The binder covered a surface formed by helices and adjoining loops on a DNA-binding NarL/FixJ family response regulator from Actinoplanes. The target sequence, which may represent one domain of the protein, was: MTRVLICAVHTLTRLGLRVVVDGCPGAALAGEAADGQRALGLVRSLRPDVLIVDEAPPEVDGVELSWRTRDDPVAPAVLLLLDHGDQRVAEGLRAGVLGMLNKDCEPSELGAAVLAVIAGRRFVSTRPGGRAAPGVPLALARLTPRELEVLALLAGGLSNEEISAQLLVSRPTVKYHVSHLLQKLDVRDRLQAAVFAYQHGITGPTG

The starting binder was a 113-residue nanobody (VHH): DVQLQASGGGSVQAGGSLRLSCVASQNLDDFESIGWYRQVPGSQRERVALIHKEETLYAGSVEGRFTISRDNAKNSIYLQMNNLKPEDSAVYYCRARTSTDYWGQGTQVTVSS

Structure prediction before any mutation:
Amino acid sequence: MTRVLICAVHTLTRLGLRVVVDGCPGAALAGEAADGQRALGLVRSLRPDVLIVDEAPPEVDGVELSWRTRDDPVAPAVLLLLDHGDQRVAEGLRAGVLGMLNKDCEPSELGAAVLAVIAGRRFVSTRPGGRAAPGVPLALARLTPRELEVLALLAGGLSNEEISAQLLVSRPTVKYHVSHLLQKLDVRDRLQAAVFAYQHGITGPTG
Amino acid sequence: DVQLQASGGGSVQAGGSLRLSCVASQNLDDFESIGWYRQVPGSQRERVALIHKEETLYAGSVEGRFTISRDNAKNSIYLQMNNLKPEDSAVYYCRARTSTDYWGQGTQVTVSS
């Protein structure tokens, strides 16, 4: 049974998050907090598996919470509800945040994010509503099939060593593919490539 | 009660550098986290850089350009800001956190193109 802590300033938001958690198979609410300092205390005392944060900085800063707890033996997987775009995604990933959603997401998308995070997978969807998928960017069309596989795995948080093992290619080969996909996507580094992948629905290996 | 005094703001041209300082009234090890936020009029304060234990956290917009540091002997934290851009113009506040937040009075940074 996955134990979930929620943190949100507004009571109605906490009620809504409670309903979503109650609807997730294998999840149970362990507690709730109205501010980040209380949430931090509850992380330490309750040792939840997942922390859902409705961001309202500076009082509730989920990136800071994730960052402060990420190396603790009791660190929860963190799912953030955010108002803002690409800069927040990169910050979250550096701080160890596993899931990020726009606050205006549909309840079904939030449920999917909770289930993904419970399973230890990254889930990033910062686009409001999400009804219309954008067309495939020209840059993605230029990637080779191998480069696309590498992009999906790095977006899932795998290191070059882990990608090498999963794709059964050498580490220098993985480094070559990463270098080339960065150039083709015109992104500065690996983290920006992961941000690009999330923005375009490229997440981990598909079965 | 914790008091924080921020200084070092000023005007600079794009590409320039500034160093902000914040002096706390007590030992920095008493805080769970310390760092800098900034605010443009009409917006919420945004996190710029924090220290927790010996680790640092930067906003994506300043990473690689700003460096936060501390000097426990002087109860001081610093923000070295390099390669400044007009969008870095804001009032910069230092913050120390325990069970509550303590804020400095702020220091204005203005970057002209």

All structures and effects reported here were computed by modelling the complex, and none was measured. Residues were numbered sequentially along each chain, without an antibody numbering scheme. Each mutant was made from, and compared with, the best design so far, termed the reference. The first reference was the starting nanobody, which the model could not place confidently on the target.

Versus the reference, the mutant with L to E at position 57 was predicted to bind worse. The change put a negative charge in place of a hydrophobic side chain in CDR2. Neither design had a reliable pose, so contacts could not explain the difference, and L57 was kept.

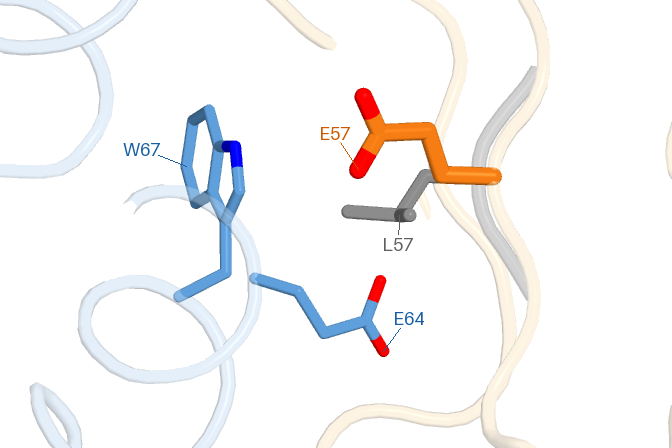
L to E at position 57 near target E64 and W67, with the old side chain in gray, the new one in orange and target residues in blue. Dashes in these pictures mark polar contacts in a single prediction; the discussion ignores those that don't recur across predictions.

Against the target, E to D at position 55 made for a better predicted binder, which became the reference. The complex now had a well-defined pose, in which this CDR2 residue packed against target W67 and lay near the like charge of target D71. D keeps the carboxylate of E but is one methylene shorter, and the shorter reach may have fitted better beside the tryptophan ring.

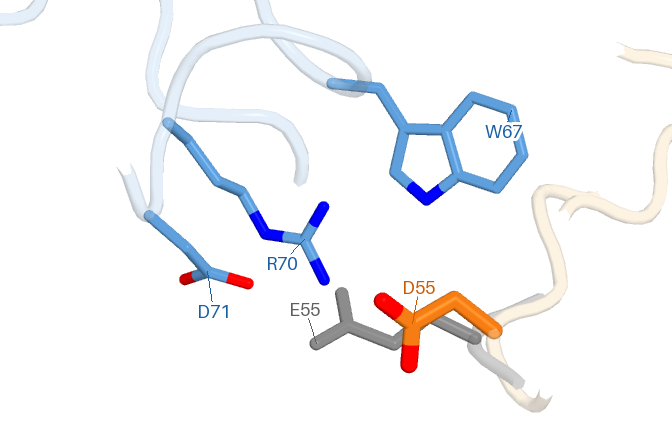
E to D at position 55, shown with target W67, R70 and D71.

Relative to the reference, D to M at position 55 made the modelled interaction much weaker. Although M removed the charge near target D71 and could in principle pack against target W67, the pose became uncertain. Since both E and M fared worse than D, the position appeared to suit a short polar side chain. D55 stayed.

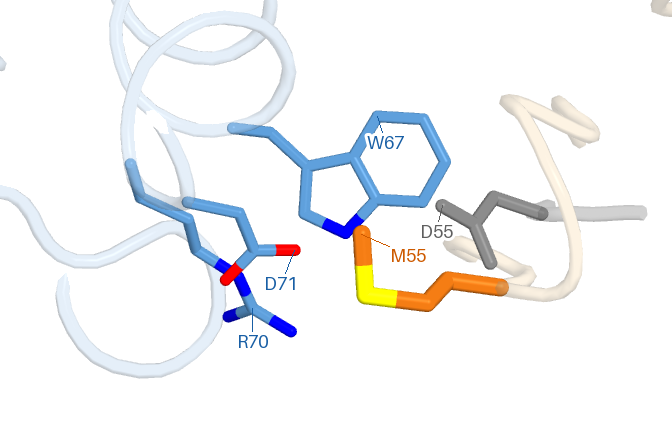
D to M at position 55, shown with target W67, R70 and D71.

For L to R at position 57, the prediction was a large loss of affinity. Binder L57 had packed against target V63, E64 and W67, whereas the mutant could not be placed with confidence. Either charge had now fared worse than leucine, which suggested that this largely nonpolar patch called for a hydrophobic partner. The change was discarded.

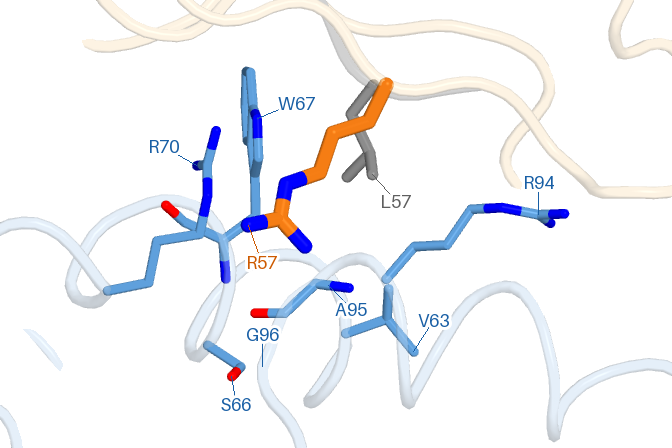
L to R at position 57, overlaid on the earlier pose, with target residues including V63, W67, R70 and R94.

As for L to V at position 50, the binder ended up with far worse predicted binding and was set aside. L50, in CDR2, had rested against target E64 and W67, and no dependable pose remained with V. Valine is also hydrophobic, but it is shorter and branches closer to the backbone, so it probably could not fill the same space.

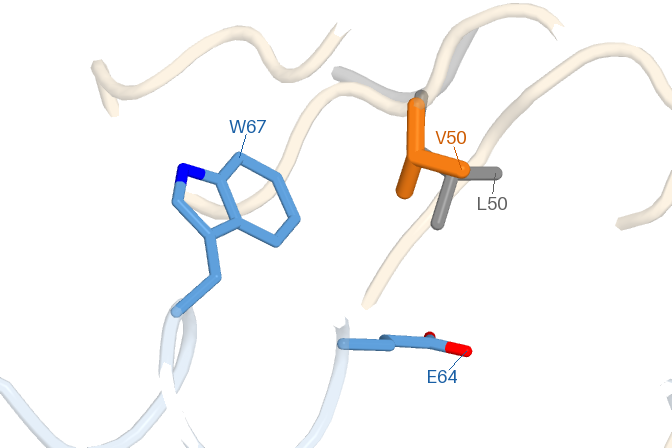
L to V at position 50, overlaid on the earlier pose, with target E64 and W67.

With H to R at position 52, the binder was expected to bind more tightly, and this mutant became the reference. H52, in CDR2, had packed against target W67 and R68. R52 still packed on W67, and it added a hydrogen bond to that residue's backbone and a salt bridge with target D71. Its long, positively charged side chain evidently gained enough to offset the nearby charge of target R70.

Neighbouring contacts shifted as well. Binder S33 traded a hydrogen bond to target E64 for packing on target W67, binder D55 gained a hydrogen bond to W67, and binder R47 came to lie against E64. Packing was lost between binder Y37 and target P58, and between binder R97 and target Q37.

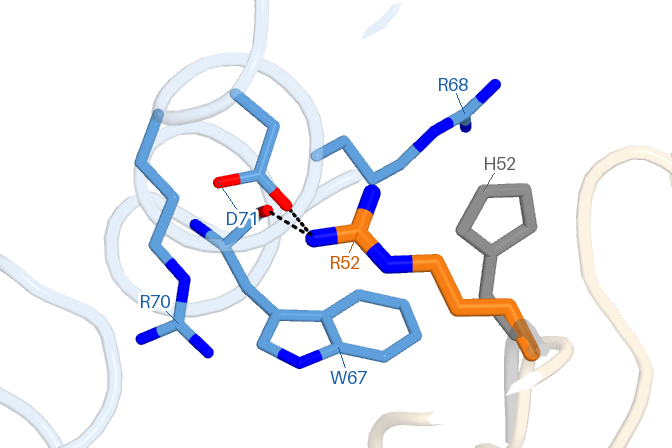
H to R at position 52, shown with target W67, R68, R70 and D71.

Versus the reference, the mutant with T to S at position 100 was predicted to bind about equally well. This CDR3 position made no consistent contact with the target in either form, so removing a methyl group presumably mattered little. T100 was retained.

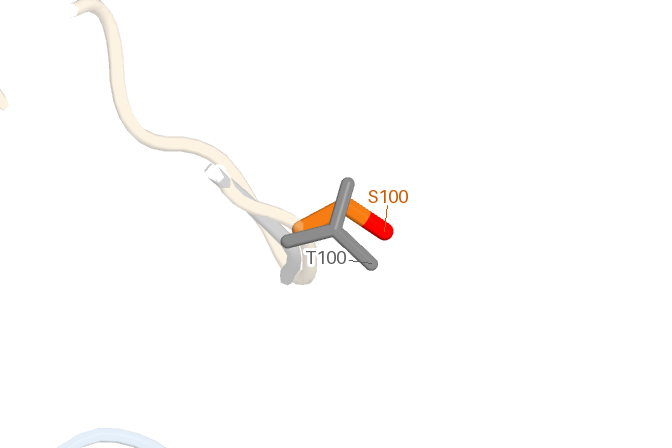
T to S at position 100, with no target residue close enough to be drawn.

Against the target, the combination of I to V at position 51, T to L at position 56 and Y to W at position 58 made for a far worse predicted binder. In the reference, these CDR2 residues lay at the margin of the interface, with I51 and T56 grazing target W67 and Y58 grazing target E91. The mutant had no reliable pose, a loss that such light contacts did not explain. The shape of CDR2 may have been disturbed, but no single change could be blamed, and none was kept.

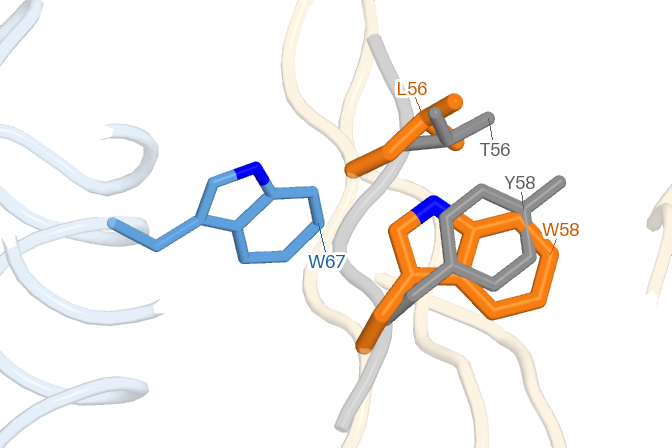
Y to W at position 58 and T to L at position 56, overlaid on the earlier pose, with target W67.

Relative to the reference, R to M at position 52 made the computed interaction much weaker, and the pose was no longer well defined. Methionine is long and flexible, but it can form neither the salt bridge with target D71 nor the hydrogen bond to the backbone of target W67. As histidine had also supported a pose, a polar group seemed to matter here. R52 stayed.

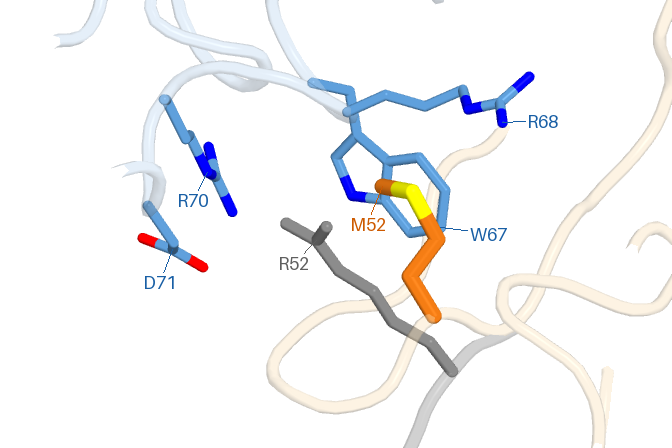
R to M at position 52, overlaid on the earlier pose, with target W67, R68, R70 and D71.

For R to S at position 97, the prediction was a gain in affinity, and the mutant became the reference. Binder R97, in CDR3, had pressed against target R68, bringing like charges together. The small, neutral serine only brushed R68. Relief of that repulsion probably outweighed the reduced packing, both here and between binder R47 and target E64.

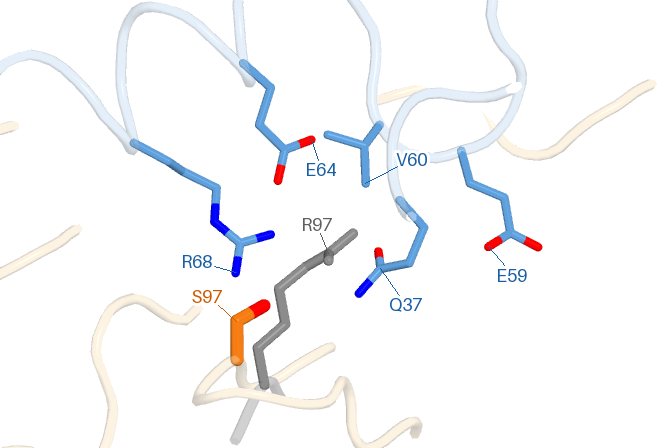
R to S at position 97, shown with target Q37, E59, V60, E64 and R68.

As for E to Y at position 32, the binder ended up binding worse in the prediction. E32, in CDR1, had formed salt bridges with target R44 and R68, whereas Y32 made no lasting contact. This basic part of the surface appeared to need a negative charge, for which an aromatic ring was no substitute. E32 was retained.

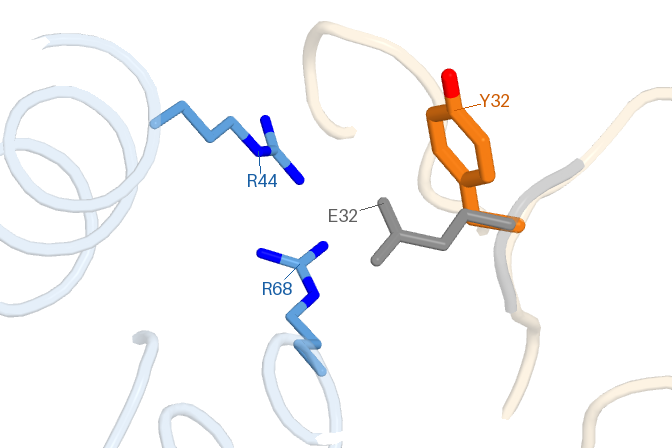
E to Y at position 32, shown with target R44 and R68.

With R to H at position 52, the binder was expected to bind less tightly. The restored histidine packed on target W67 but lacked the backbone hydrogen bond and the salt bridge with target D71. Binder S33 also lost its packing on W67, and binder D55 its hydrogen bond to it. The preference for arginine therefore held with S97 present, and the reference was unchanged.

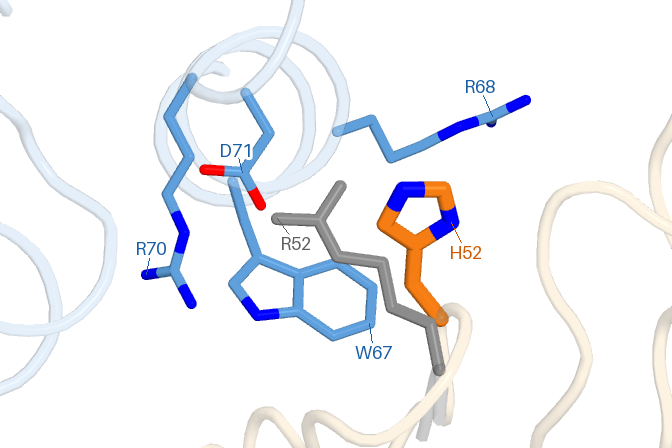
R to H at position 52, shown with target W67, R68, R70 and D71.

Versus the reference, the mutant combining S to V at position 33, T to S at position 98 and D to L at position 101 was predicted to bind better, and it became the new reference. In CDR1, S33 had packed on target W67, and V33 extended that packing to target R68. In CDR3, position 98 remained peripheral, lightly touching target Q37 as well as R68. D101 had only skimmed target Q37, V60 and R68, whereas L101 packed against Q37, E59 and V60.

Elsewhere, binder R52 gained a hydrogen bond to the backbone of target R68, and binder S97 also formed a hydrogen bond to R68. Added nonpolar contact and removal of an acid near target E59 were plausible causes of the gain, but no change was tested alone.

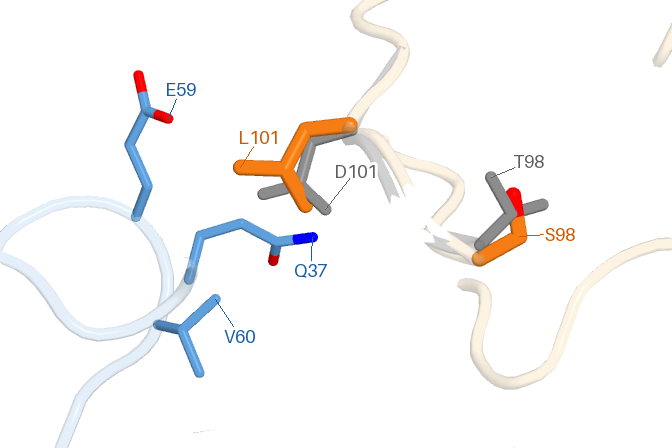
D to L at position 101 and T to S at position 98, shown with target Q37, E59 and V60.

Against the target, L to W at position 50, L to I at position 57 and R to P at position 95 together made for a far worse predicted binder, with an uncertain pose. Both leucines had packed on target E64 and W67, with L57 also reaching target V63. Binder R95, in CDR3, had formed a salt bridge with E64 and a hydrogen bond to the backbone of target E59. Tryptophan adds bulk, isoleucine moves the branch point, and proline constrains the backbone while removing the charge. Any of these could have been responsible, and all were discarded.

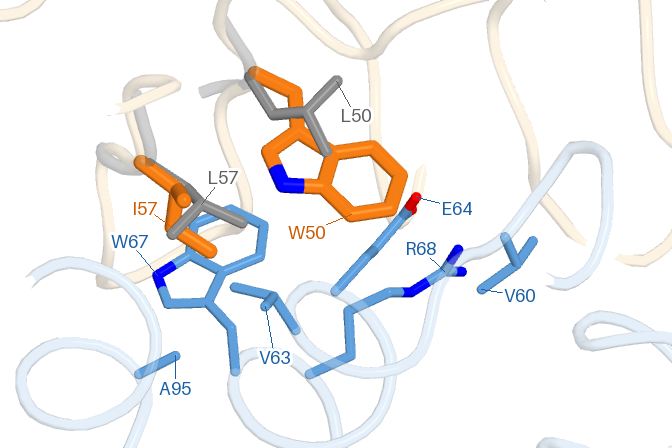
L to I at position 57 and L to W at position 50, overlaid on the earlier pose, with target residues including V63, E64 and W67.

Relative to the reference, S to L at position 99 made the modelled interaction neither clearly stronger nor weaker. This CDR3 residue formed a hydrogen bond to target Q37 through its backbone in both designs, which may explain the indifference to its side chain. Binder S98 gained a backbone hydrogen bond to Q37 without evident benefit, and S99 was kept.

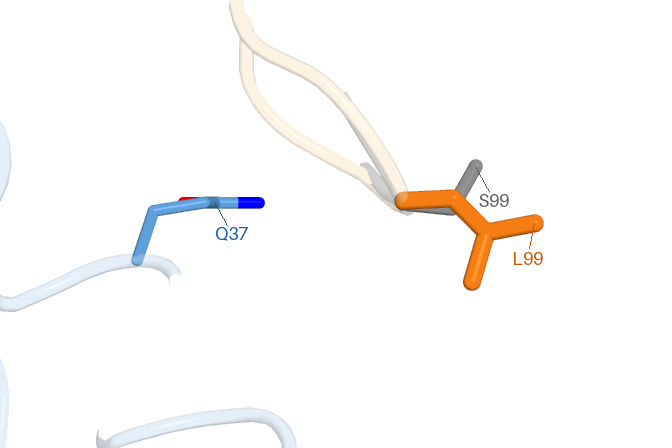
S to L at position 99, shown with target Q37.

For R to Y at position 95, the prediction was a loss of affinity. Y95 formed hydrogen bonds to target E64 and R68 and avoided the like-charge approach to R68, but it gave up the salt bridge with E64 and the hydrogen bond to the backbone of target E59. New packing of binder Y37, Q44 and R52 on target E59, P58 and R68, respectively, did not compensate. A positive charge apparently suited this acidic pocket better, and R95 stayed.

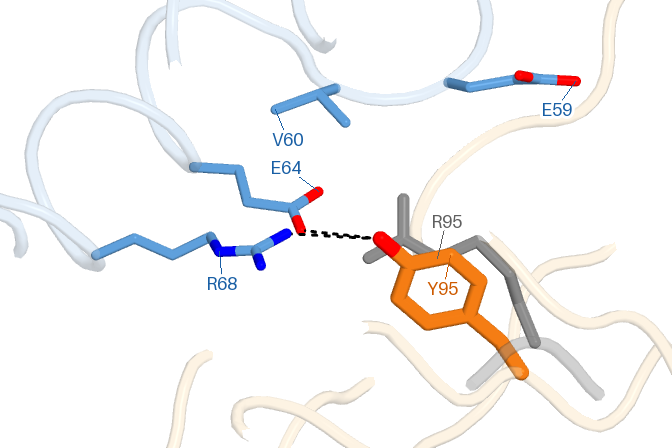
R to Y at position 95, shown with target E59, V60, E64 and R68.

The best design overall carried V33, R52, D55, S97, S98 and L101. It had a confidently modelled interface and was predicted to bind far better than the starting nanobody. Its sequence was: DVQLQASGGGSVQAGGSLRLSCVASQNLDDFEVIGWYRQVPGSQRERVALIRKEDTLYAGSVEGRFTISRDNAKNSIYLQMNNLKPEDSAVYYCRASSSTLYWGQGTQVTVSS

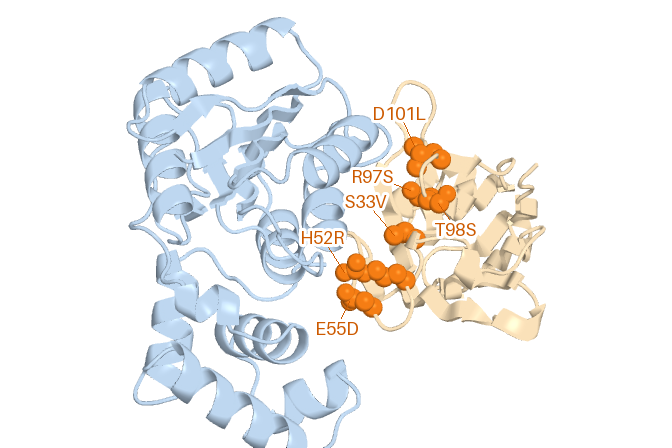
The whole final complex, with the target in pale blue, the binder in pale orange and side chains that differ from the start as orange spheres.

Overall, the predictions favored an interface centred on target W67, enclosed by hydrophobic binder residues L50, L57 and V33 and by polar R52 and D55. Position 52 needed a long, basic side chain that reached target D71. Position 55 suited a short acid, which in the final model hydrogen-bonded to W67 and paired with target R70. Further out, the predictions favored an acid at binder position 32 facing target R44 and R68, arginine at 95 facing target E64, and a small neutral residue at 97 beside R68. Binder L101 added packing near target V60, although its own contribution was not isolated. Framework contacts, none tested directly, completed the site: binder Y37 met target E59 and E64, binder R47 paired with target D61 and E91, the backbone of binder G60 bonded to E91, and binder E63 paired with target R94.

Binder positions 99 and 100 tolerated the substitutions tried. The predictions argued against a charge at 57, a smaller side chain at 50, a longer one at 55, arginine at 97, and loss of the charged side chains at 32, 52 and 95.